Engineer: The target is a DUF3848 domain-containing protein from Agathobacter rectalis, possibly just one domain of it, and the binder is a nanobody.

Target: MDENVIEIKKQVRKVIELLEQRIILEPNRPILKTLYDRYMKAEEIISSNEDISKIMISGGCRAYLDAFSDYMNPLLGEMDKAEKMLSNLKK

Starting design: QVQLVESGGGLVQAGGSLRLSCAASGRTFNIKAMGWFRQAPGKEREIVGAILSSDDSTYYADSVRGRVTISRDYAQNTVYLQMNSLKPEDTAVYYCAAVVKVRGGSDDPLALYQYWGQGTQVTVSS

Co-folded model of the target and the binder:
């Protein structure tokens, strides 16, 4: 597995773990479940060695900020890292 | 494979306090979070609050924020709901629930919880 692919898989898993905690703590925020589903699908695509162009995590940081105002939240930072890694892989 | 038993419900006067307990047994090491829910007559079941197993971070619904506290006793696998400044509107059956696995694809907050207790009645008189 390519080193860049290994790194994005680790980053995606890290985001998933934070999303799980946030979903439990804020169960009435459906955007968190939407982001969770996107990242779970991303992990599946990467693990199955599928076409990475199918990964649909881009725009997640924007969607988060449309729903939340805590711009210093670690979840936002880790999602930003994942989106940048994906953008670099698609080049 | 998790069993939950609530206790501590009863009749209390408005302005009073009550502590509910939830004892967990079975495969408790799999529990990611414990939650408290309530259902008043003629209403849908609603979350009161939750506590994460990992770091005891808590969530409280706006309707009870500032009036309730969730805490844990690790030695006895027990979660407590301390309720203060009780109002007649708090009258409900209170349920303990547990999350073992987070799953996507559902918008129903209750679907997040896989295991439920039998409930304990809290009645707040004016």
């Amino acid at each position: 597995m390519d080193e860049n692919v290994i790194e994005i898989k680790k980053q995606v898993r890290k985001v998933i773990e934070l999303l799980e905690q946030r979903i439990i703590l804020e169960p009435n925020r459906p955007i968190l479940k939407t982001l969770y589903d996107r990242y779970m699908k991303a992990e599946e695509i990467i693990s199955s060695n599928e076409d990475i162009s199918k990964i649909m995590i881009s725009g997640g940081c924007r969607a988060y900020l449309d729903a939340f105002s805590d711009y210093m939240n670690p979840l936002l930072g880790e999602m930003d890292k994942a989106e940048k890694m994906l953008s670099n892989l698609k080049k | 494979q998790v069993q939950l038993v609530e206790s501590g419900g009863g009749l209390v006067q408005a302005g009073g306090s009550l502590r509910l307990s939830c004892a967990a047994s079975g495969r408790t090491f799999n529990i990611k979070a414990m939650g408290w829910f309530r259902q008043a007559p003629g209403k849908e079941r609603e979350i009161v609050g939750a506590i994460l197993s990992s770091d005891d971070s808590t969530y409280y619904a706006d309707s009870v924020r500032g009036r309730v506290t969730i805490s844990r006793d690790y030695a006895q696998n027990t979660v407590y709901l301390q309720m203060n400044s009780l109002k007649p509107e708090d009258t409900a059956v209170y349920y303990c629930a547990a999350v073992v696995k987070v799953r996507g694809g559902s918008d129903d907050p209750l679907a997040l919880y896989q295991y439920w207790g039998q409930g304990t009645q809290v009645t707040v008189s004016s």

How does the binder sit?

Analyst: Every structure and binding effect here is a computational prediction rather than a measurement. Numbering is sequential along each chain, not an antibody scheme.

The binder covers a target helix and the loop after it. In CDR1, Lys32 forms a salt bridge with target Glu20, and Ala33 rests on Ile24. CDR2's Leu52, Ser57 and Tyr59 gather around target Leu25, while Tyr59, framework Ile47 and CDR3's Pro109 meet target Pro27. Also in CDR3, Val102 and Leu112 lie against target Ile23, and the backbone hydrogen-bonds to target Lys33, Tyr36 and Asp37.

Engineer: With tyrosine 113 to methionine in CDR3, does the binder still hold onto the target as well?

Analyst: No, it is predicted to hold far less well. Tyr113 only grazes target Ile24, yet the variant has no reliable pose. That contact doesn't explain the loss; perhaps the ring supports CDR3's shape.

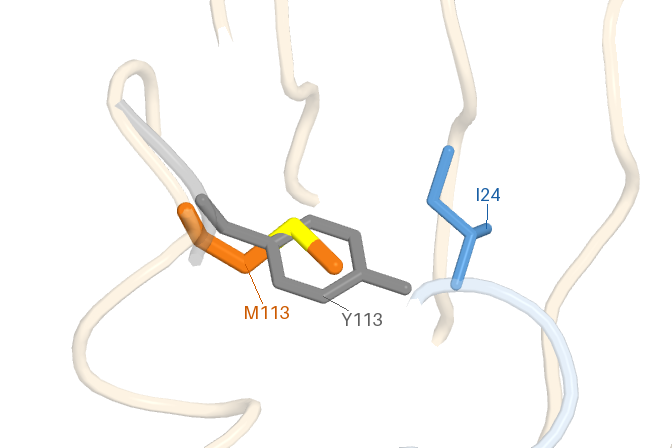
Tyrosine 113 to methionine near target Ile24, overlaid on the earlier pose, with the old side chain gray, the new one orange and target residues blue. Dashes in these pictures mark polar contacts in a single prediction; only those that persist from model to model count as bonds in the text.

Engineer: If serine 57 to asparagine, arginine 103 to lysine, glycine 104 to aspartate and leucine 112 to serine go in together, is the complex more or less stable?

Analyst: Less stable, as modelled, with no dependable pose. Ser57 and Leu112 originally contact target Leu25 and Ile23 respectively, while Arg103 and Gly104 skim Tyr36. Losing leucine's hydrophobic surface or putting an acid near target Asp37 could hurt, but the mutations can't be separated.

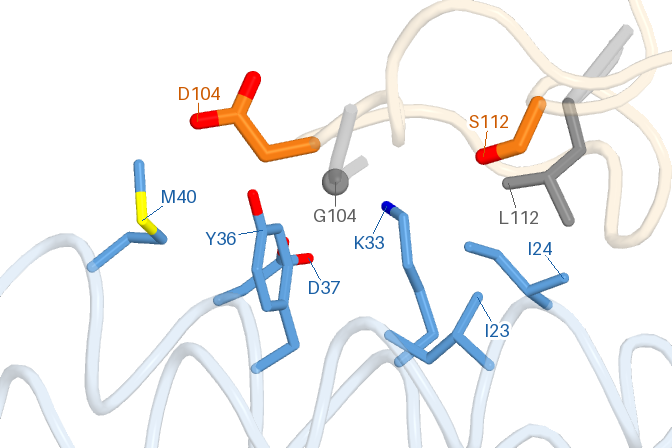
Glycine 104 to aspartate and leucine 112 to serine, with target Ile23, Lys33, Tyr36 and Asp37.

Engineer: What consequence does valine 102 to arginine have?

Analyst: Predicted binding becomes weaker. Val102 nestles among target Glu20, Ile23, Ile24 and Tyr36, and arginine yields no convincing placement. This largely hydrophobic patch probably tolerates a long, charged side chain poorly, even with a glutamate nearby.

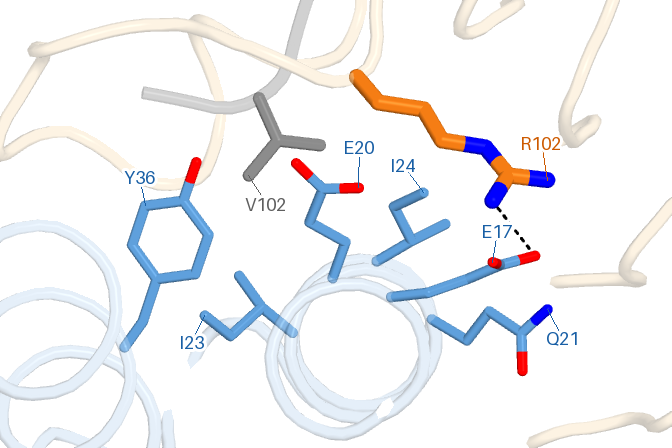
Valine 102 to arginine among target Glu20, Ile23, Ile24 and Tyr36.

Engineer: Would serine 57 to arginine, alone, bind better or worse than the running best?

Analyst: Better, in the prediction, so it becomes the running best. Arg57 keeps serine's contact with target Leu25 and adds a hydrogen bond to Gln21. Its long stem can lie along the leucine while its tip reaches a polar partner, which plausibly explains the gain.

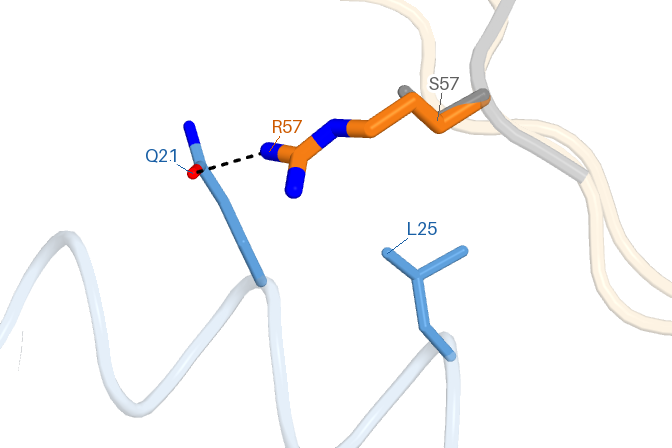
Serine 57 to arginine beside target Gln21 and Leu25.

Engineer: Does proline 109 to isoleucine strengthen the hold?

Analyst: No, computed binding stays roughly where it is, and Pro109 remains. Both side chains rest on target Pro27, so either nonpolar residue seems adequate.

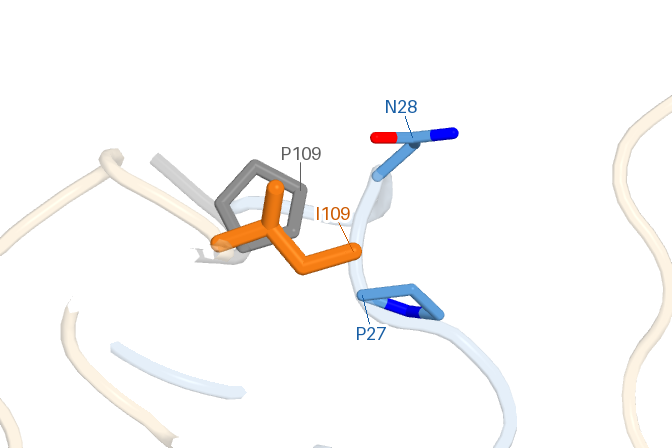
Proline 109 to isoleucine beside target Pro27 and Asn28.

Engineer: Could leucine 52 to glutamine weaken the interaction?

Analyst: Yes, it is expected to weaken it greatly. Leu52 lies against target Gln21, Ile24 and Leu25, whereas the glutamine variant finds no trustworthy pose. The sizes are similar, so the likely problem is a polar amide on a surface that favors hydrocarbon.

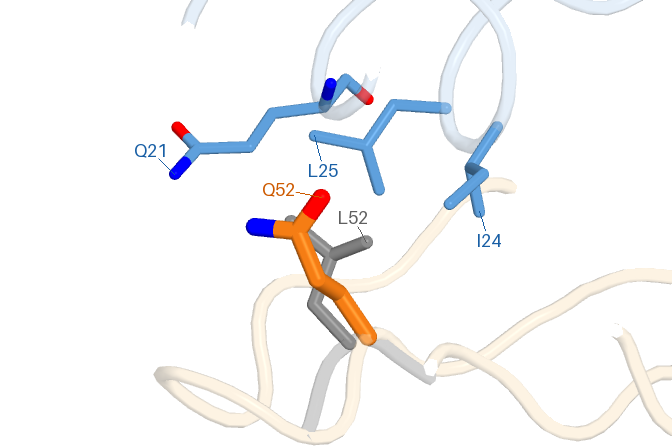
Leucine 52 to glutamine against target Gln21, Ile24 and Leu25.

Engineer: With valine 99 to leucine in CDR3, does the binder hold on as well?

Analyst: Yes, it is predicted to hold just as well, and Val99 stays. Valine scarcely reaches target Ile24, while the longer leucine settles against it. The added contact brings no evident benefit.

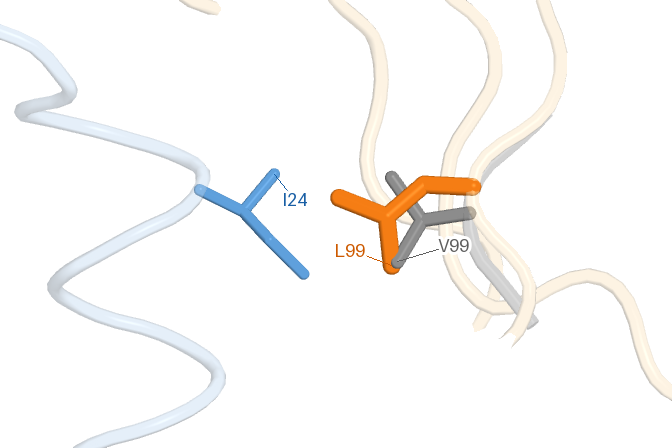
Valine 99 to leucine near target Ile24.

Engineer: With aspartate 107 to asparagine, is the complex more or less stable?

Analyst: About equally stable in the model, so Asp107 is retained. It brushes target Pro27, Pro30 and Lys33, while asparagine leans on Pro30. The negative charge apparently contributes little, despite the nearby lysine.

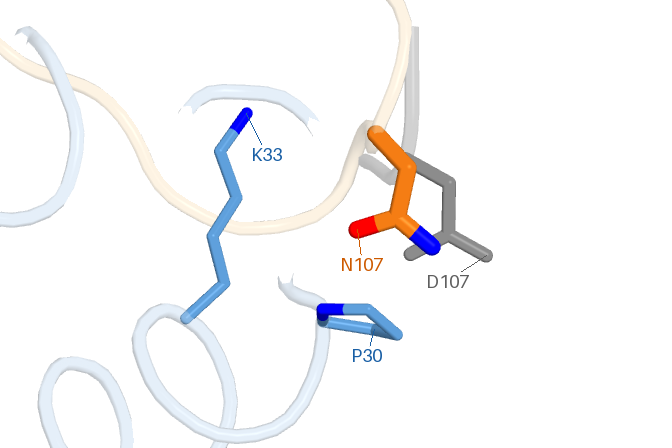
Aspartate 107 to asparagine near target Pro30 and Lys33.

Engineer: What does leucine 112 to phenylalanine do to binding?

Analyst: Predicted binding weakens. The ring keeps leucine's contact with target Ile23 and adds Tyr36. Elsewhere, binder Ile47 and Val99 gain packing, and Tyr59 moves from target Pro27 to Glu26. But binder Lys32 loses its salt bridge and Ala33 leaves target Ile24, suggesting that the extra bulk pushes CDR1 away.

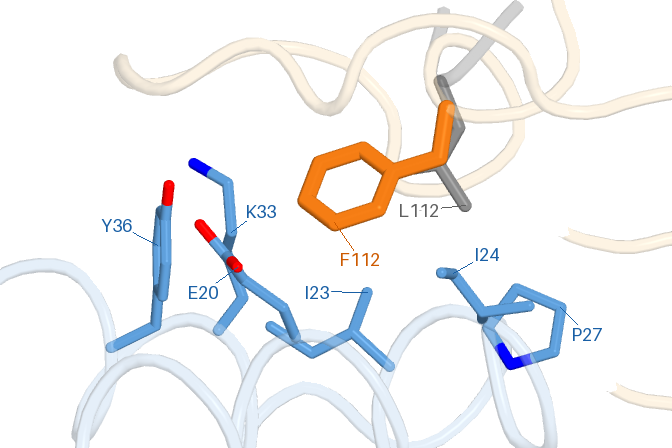
Leucine 112 to phenylalanine, with target Glu20, Ile23, Ile24 and Tyr36.

Engineer: Would tyrosine 59 to phenylalanine, serine 106 to arginine, aspartate 108 to asparagine and leucine 112 to phenylalanine together bind better or worse than the running best?

Analyst: Worse, by prediction, and the pose shifts. Phe59 keeps target Leu25 but trades Pro27 for Glu26, while positions 106 and 108 meet target Lys33 as before. Phe112 spreads across target Glu20, Ile23, Ile24 and Tyr36, and binder Val102 loses Ile23. Despite gains elsewhere, the same CDR1 contacts disappear as with Phe112 alone, making it a suspect, though the others may contribute.

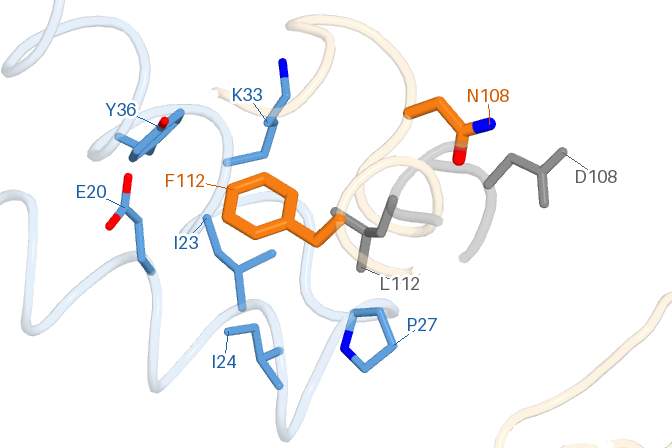
Leucine 112 to phenylalanine and aspartate 108 to asparagine, with target Ile23, Ile24, Lys33 and Tyr36.

Engineer: Does combining lysine 32 to histidine, alanine 50 to valine, arginine 57 to methionine and aspartate 107 to isoleucine strengthen the hold?

Analyst: No, computed binding gets much weaker, and no pose is credible. Ala50 and Asp107 touch the target only lightly. Histidine, usually neutral, is a poor substitute in the salt bridge to target Glu20, and methionine lacks arginine's hydrogen-bond donors for Gln21. Both could matter, but neither is isolated.

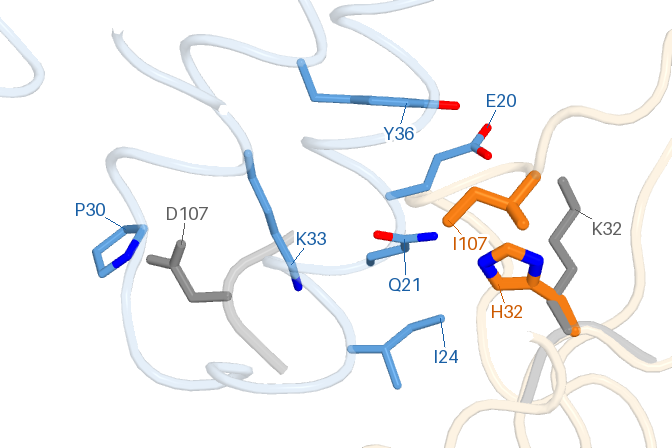
Aspartate 107 to isoleucine and lysine 32 to histidine, overlaid on the earlier pose, with target Glu20, Pro30 and Lys33.

Engineer: Could tyrosine 59 to serine weaken the interaction?

Analyst: Unlikely; it is predicted to strengthen it, and Ser59 joins Arg57 in the running best. Tyrosine lies on target Leu25 and Pro27. Serine gives up Pro27 but stays against Leu25 and hydrogen-bonds to its backbone, while binder Val99 gains contact with target Ile24. A small hydroxyl side chain seems to suit the end of this helix, where backbone groups tend to be exposed.

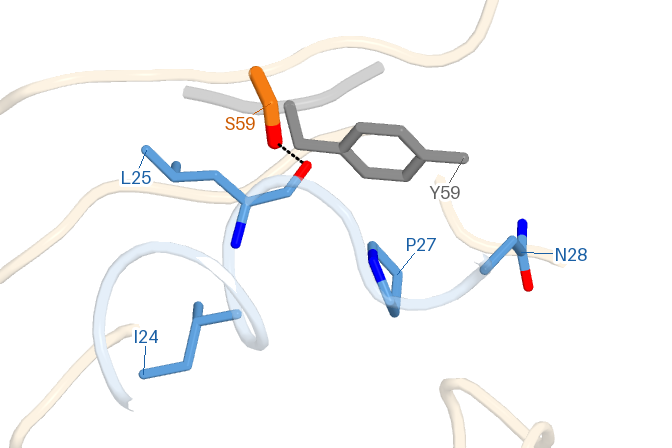
Tyrosine 59 to serine beside target Ile24, Leu25 and Pro27.

Engineer: With lysine 32 to arginine, does the binder still hold on as well?

Analyst: Yes, about as well in the model, so Lys32 stays. Lysine pairs with target Glu20, and arginine's broader tip also reaches Glu17. Exposed salt bridges compete with water, which may explain why this adds little.

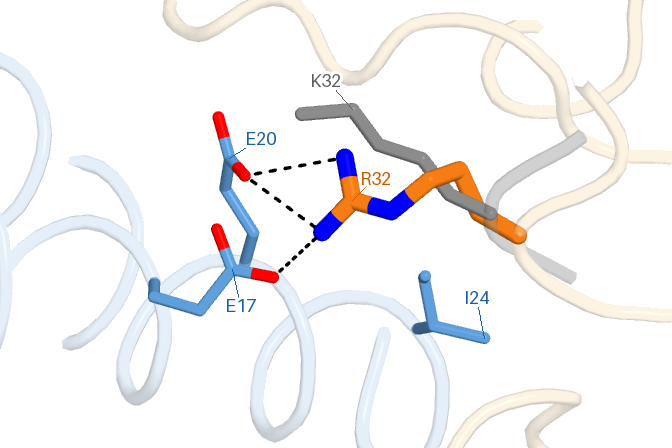
Lysine 32 to arginine near target Glu17 and Glu20.

Engineer: If proline 109 to isoleucine goes in now, alongside Ser59, is the complex more or less stable?

Analyst: Predicted stability is about equal again, leaving the running best unchanged. Isoleucine takes proline's place on target Pro27. Binder Gly105 gains a backbone hydrogen bond to target Asp37, and Leu112 reaches target Ile24, without a clear payoff.

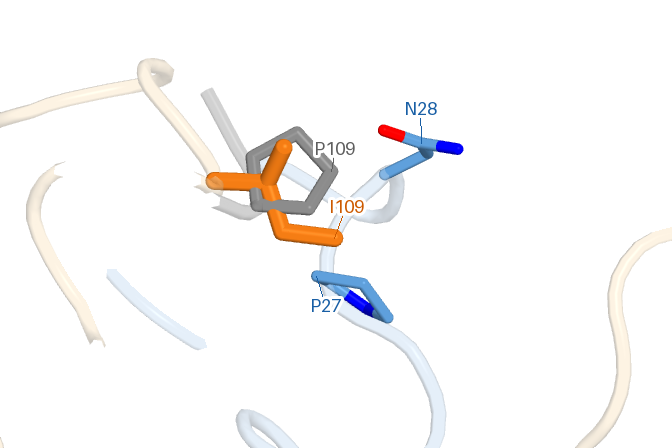
Proline 109 to isoleucine next to target Pro27 and Asn28.

Engineer: What is the consequence of lysine 32 to arginine, methionine 34 to isoleucine, valine 102 to phenylalanine and proline 109 to isoleucine together?

Analyst: Predicted binding becomes stronger, and all four enter the running best. Arg32 bridges target Glu17 and Glu20 and lies against the latter, Ile109 rests on Pro27, and position 34 has no lasting target contact either way. Phe102 covers target Glu20, Ile23, Ile24 and Tyr36, without valine's backbone hydrogen bond to Tyr36. Binder Val99, Ser106 and Leu112 also lose contacts.

Arg32 and Ile109 each change little alone, so the ring may be filling that patch better. However, an indirect effect of Ile34, or the combination itself, could be responsible.

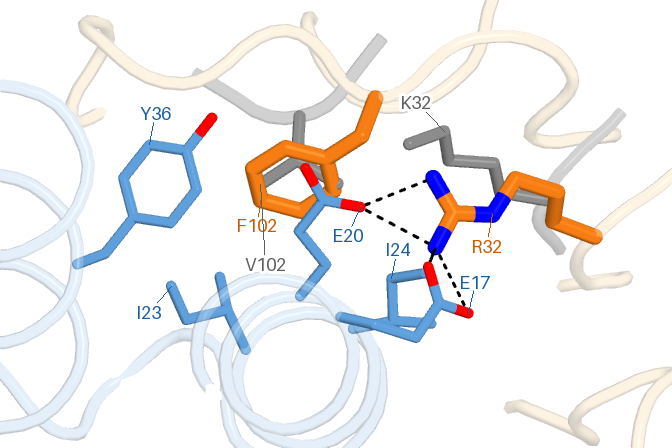
Valine 102 to phenylalanine and lysine 32 to arginine, with target Glu17, Glu20, Ile23, Ile24 and Tyr36.

Engineer: Would phenylalanine 102 to tryptophan bind better or worse than the running best?

Analyst: It is expected to bind worse, so Phe102 stays. Tryptophan touches the same target residues and adds a hydrogen bond to Tyr36, but binder Arg32 loses its salt bridge to target Glu17. The double ring may be too large to fit without disturbing its neighbors.

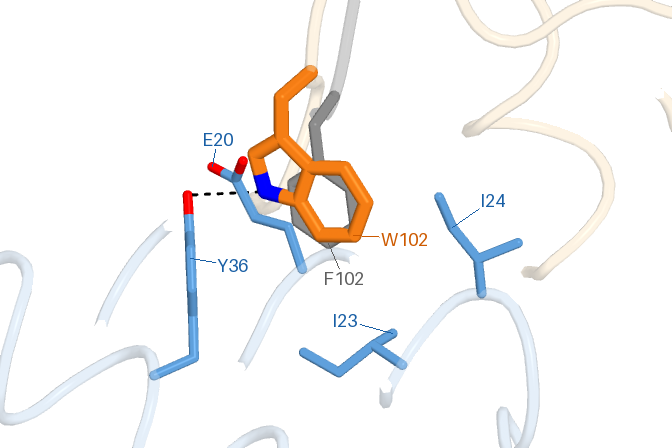
Phenylalanine 102 to tryptophan among target Glu20, Ile23, Ile24 and Tyr36.

Engineer: Does combining arginine 32 to lysine, serine 54 to glycine, arginine 57 to tyrosine and tyrosine 113 to aspartate strengthen the hold?

Analyst: No, modelled binding is far weaker, with no reliable pose. Lysine serves about as well at 32 in an earlier design, and Ser54 only skims target Gln21. Replacing Arg57, which hydrogen-bonds to Gln21, and losing Tyr113's ring are likelier causes, given their single-mutation trials, though neither is established here.

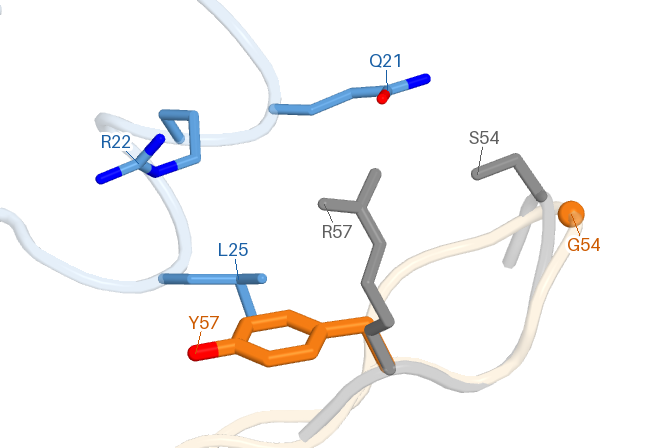
Arginine 57 to tyrosine and serine 54 to glycine, overlaid on the earlier pose, with target Gln21, Arg22 and Leu25.

Engineer: Could aspartate 107 to asparagine weaken the interaction in this design?

Analyst: Unlikely; predicted binding stays similar, and Asp107 is kept. Either residue merely brushes target Lys33, again suggesting that this charge matters little.

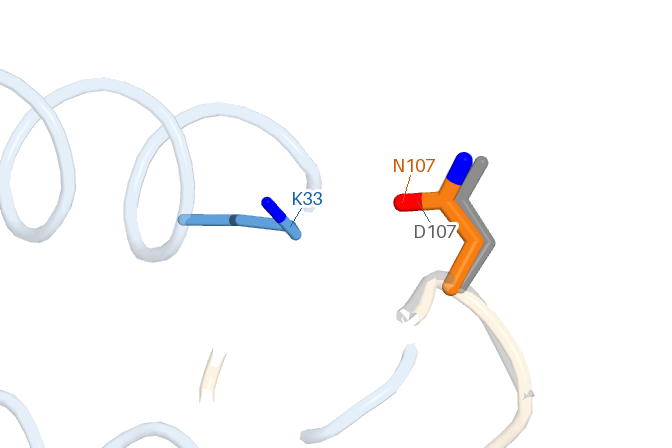
Aspartate 107 to asparagine near target Lys33.

Engineer: Which design is best overall?

Analyst: The one carrying Arg32, Ile34, Arg57, Ser59, Phe102 and Ile109. It is predicted to bind far better than the start, and its interface is modelled with confidence.

Final design: QVQLVESGGGLVQAGGSLRLSCAASGRTFNIRAIGWFRQAPGKEREIVGAILSSDDRTSYADSVRGRVTISRDYAQNTVYLQMNSLKPEDTAVYYCAAVVKFRGGSDDILALYQYWGQGTQVTVSS

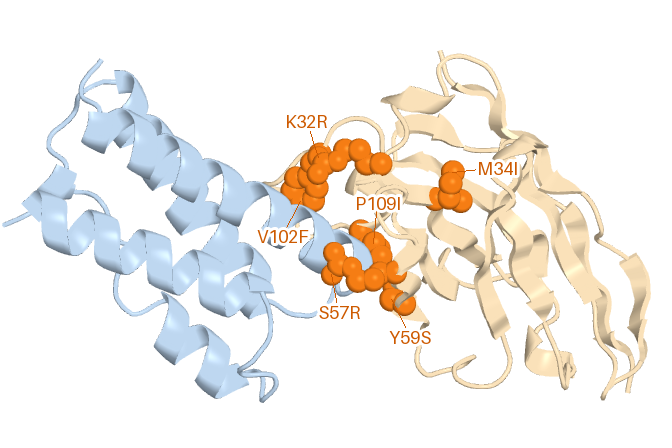
The whole final complex, with the target pale blue, the binder pale orange and side chains that differ from the start as orange spheres.

Engineer: So what does this target want from a binder?

Analyst: The predictions favor nonpolar cover for target Ile23, Ile24 and Leu25, supplied by binder Ala33, Leu52 and a moderately sized hydrophobic residue at 102, phenylalanine in the best design. Proline or isoleucine at 109 suits target Pro27. Around that core, they favor lysine or arginine at 32 for target Glu20, arginine at 57 for Gln21, and serine at 59 for the backbone of Leu25.

They disfavor glutamine at 52, arginine or tryptophan at 102, phenylalanine at 112, and replacing Tyr113 despite its faint contact. Extra contacts alone are no guide, especially when they cost established ones elsewhere.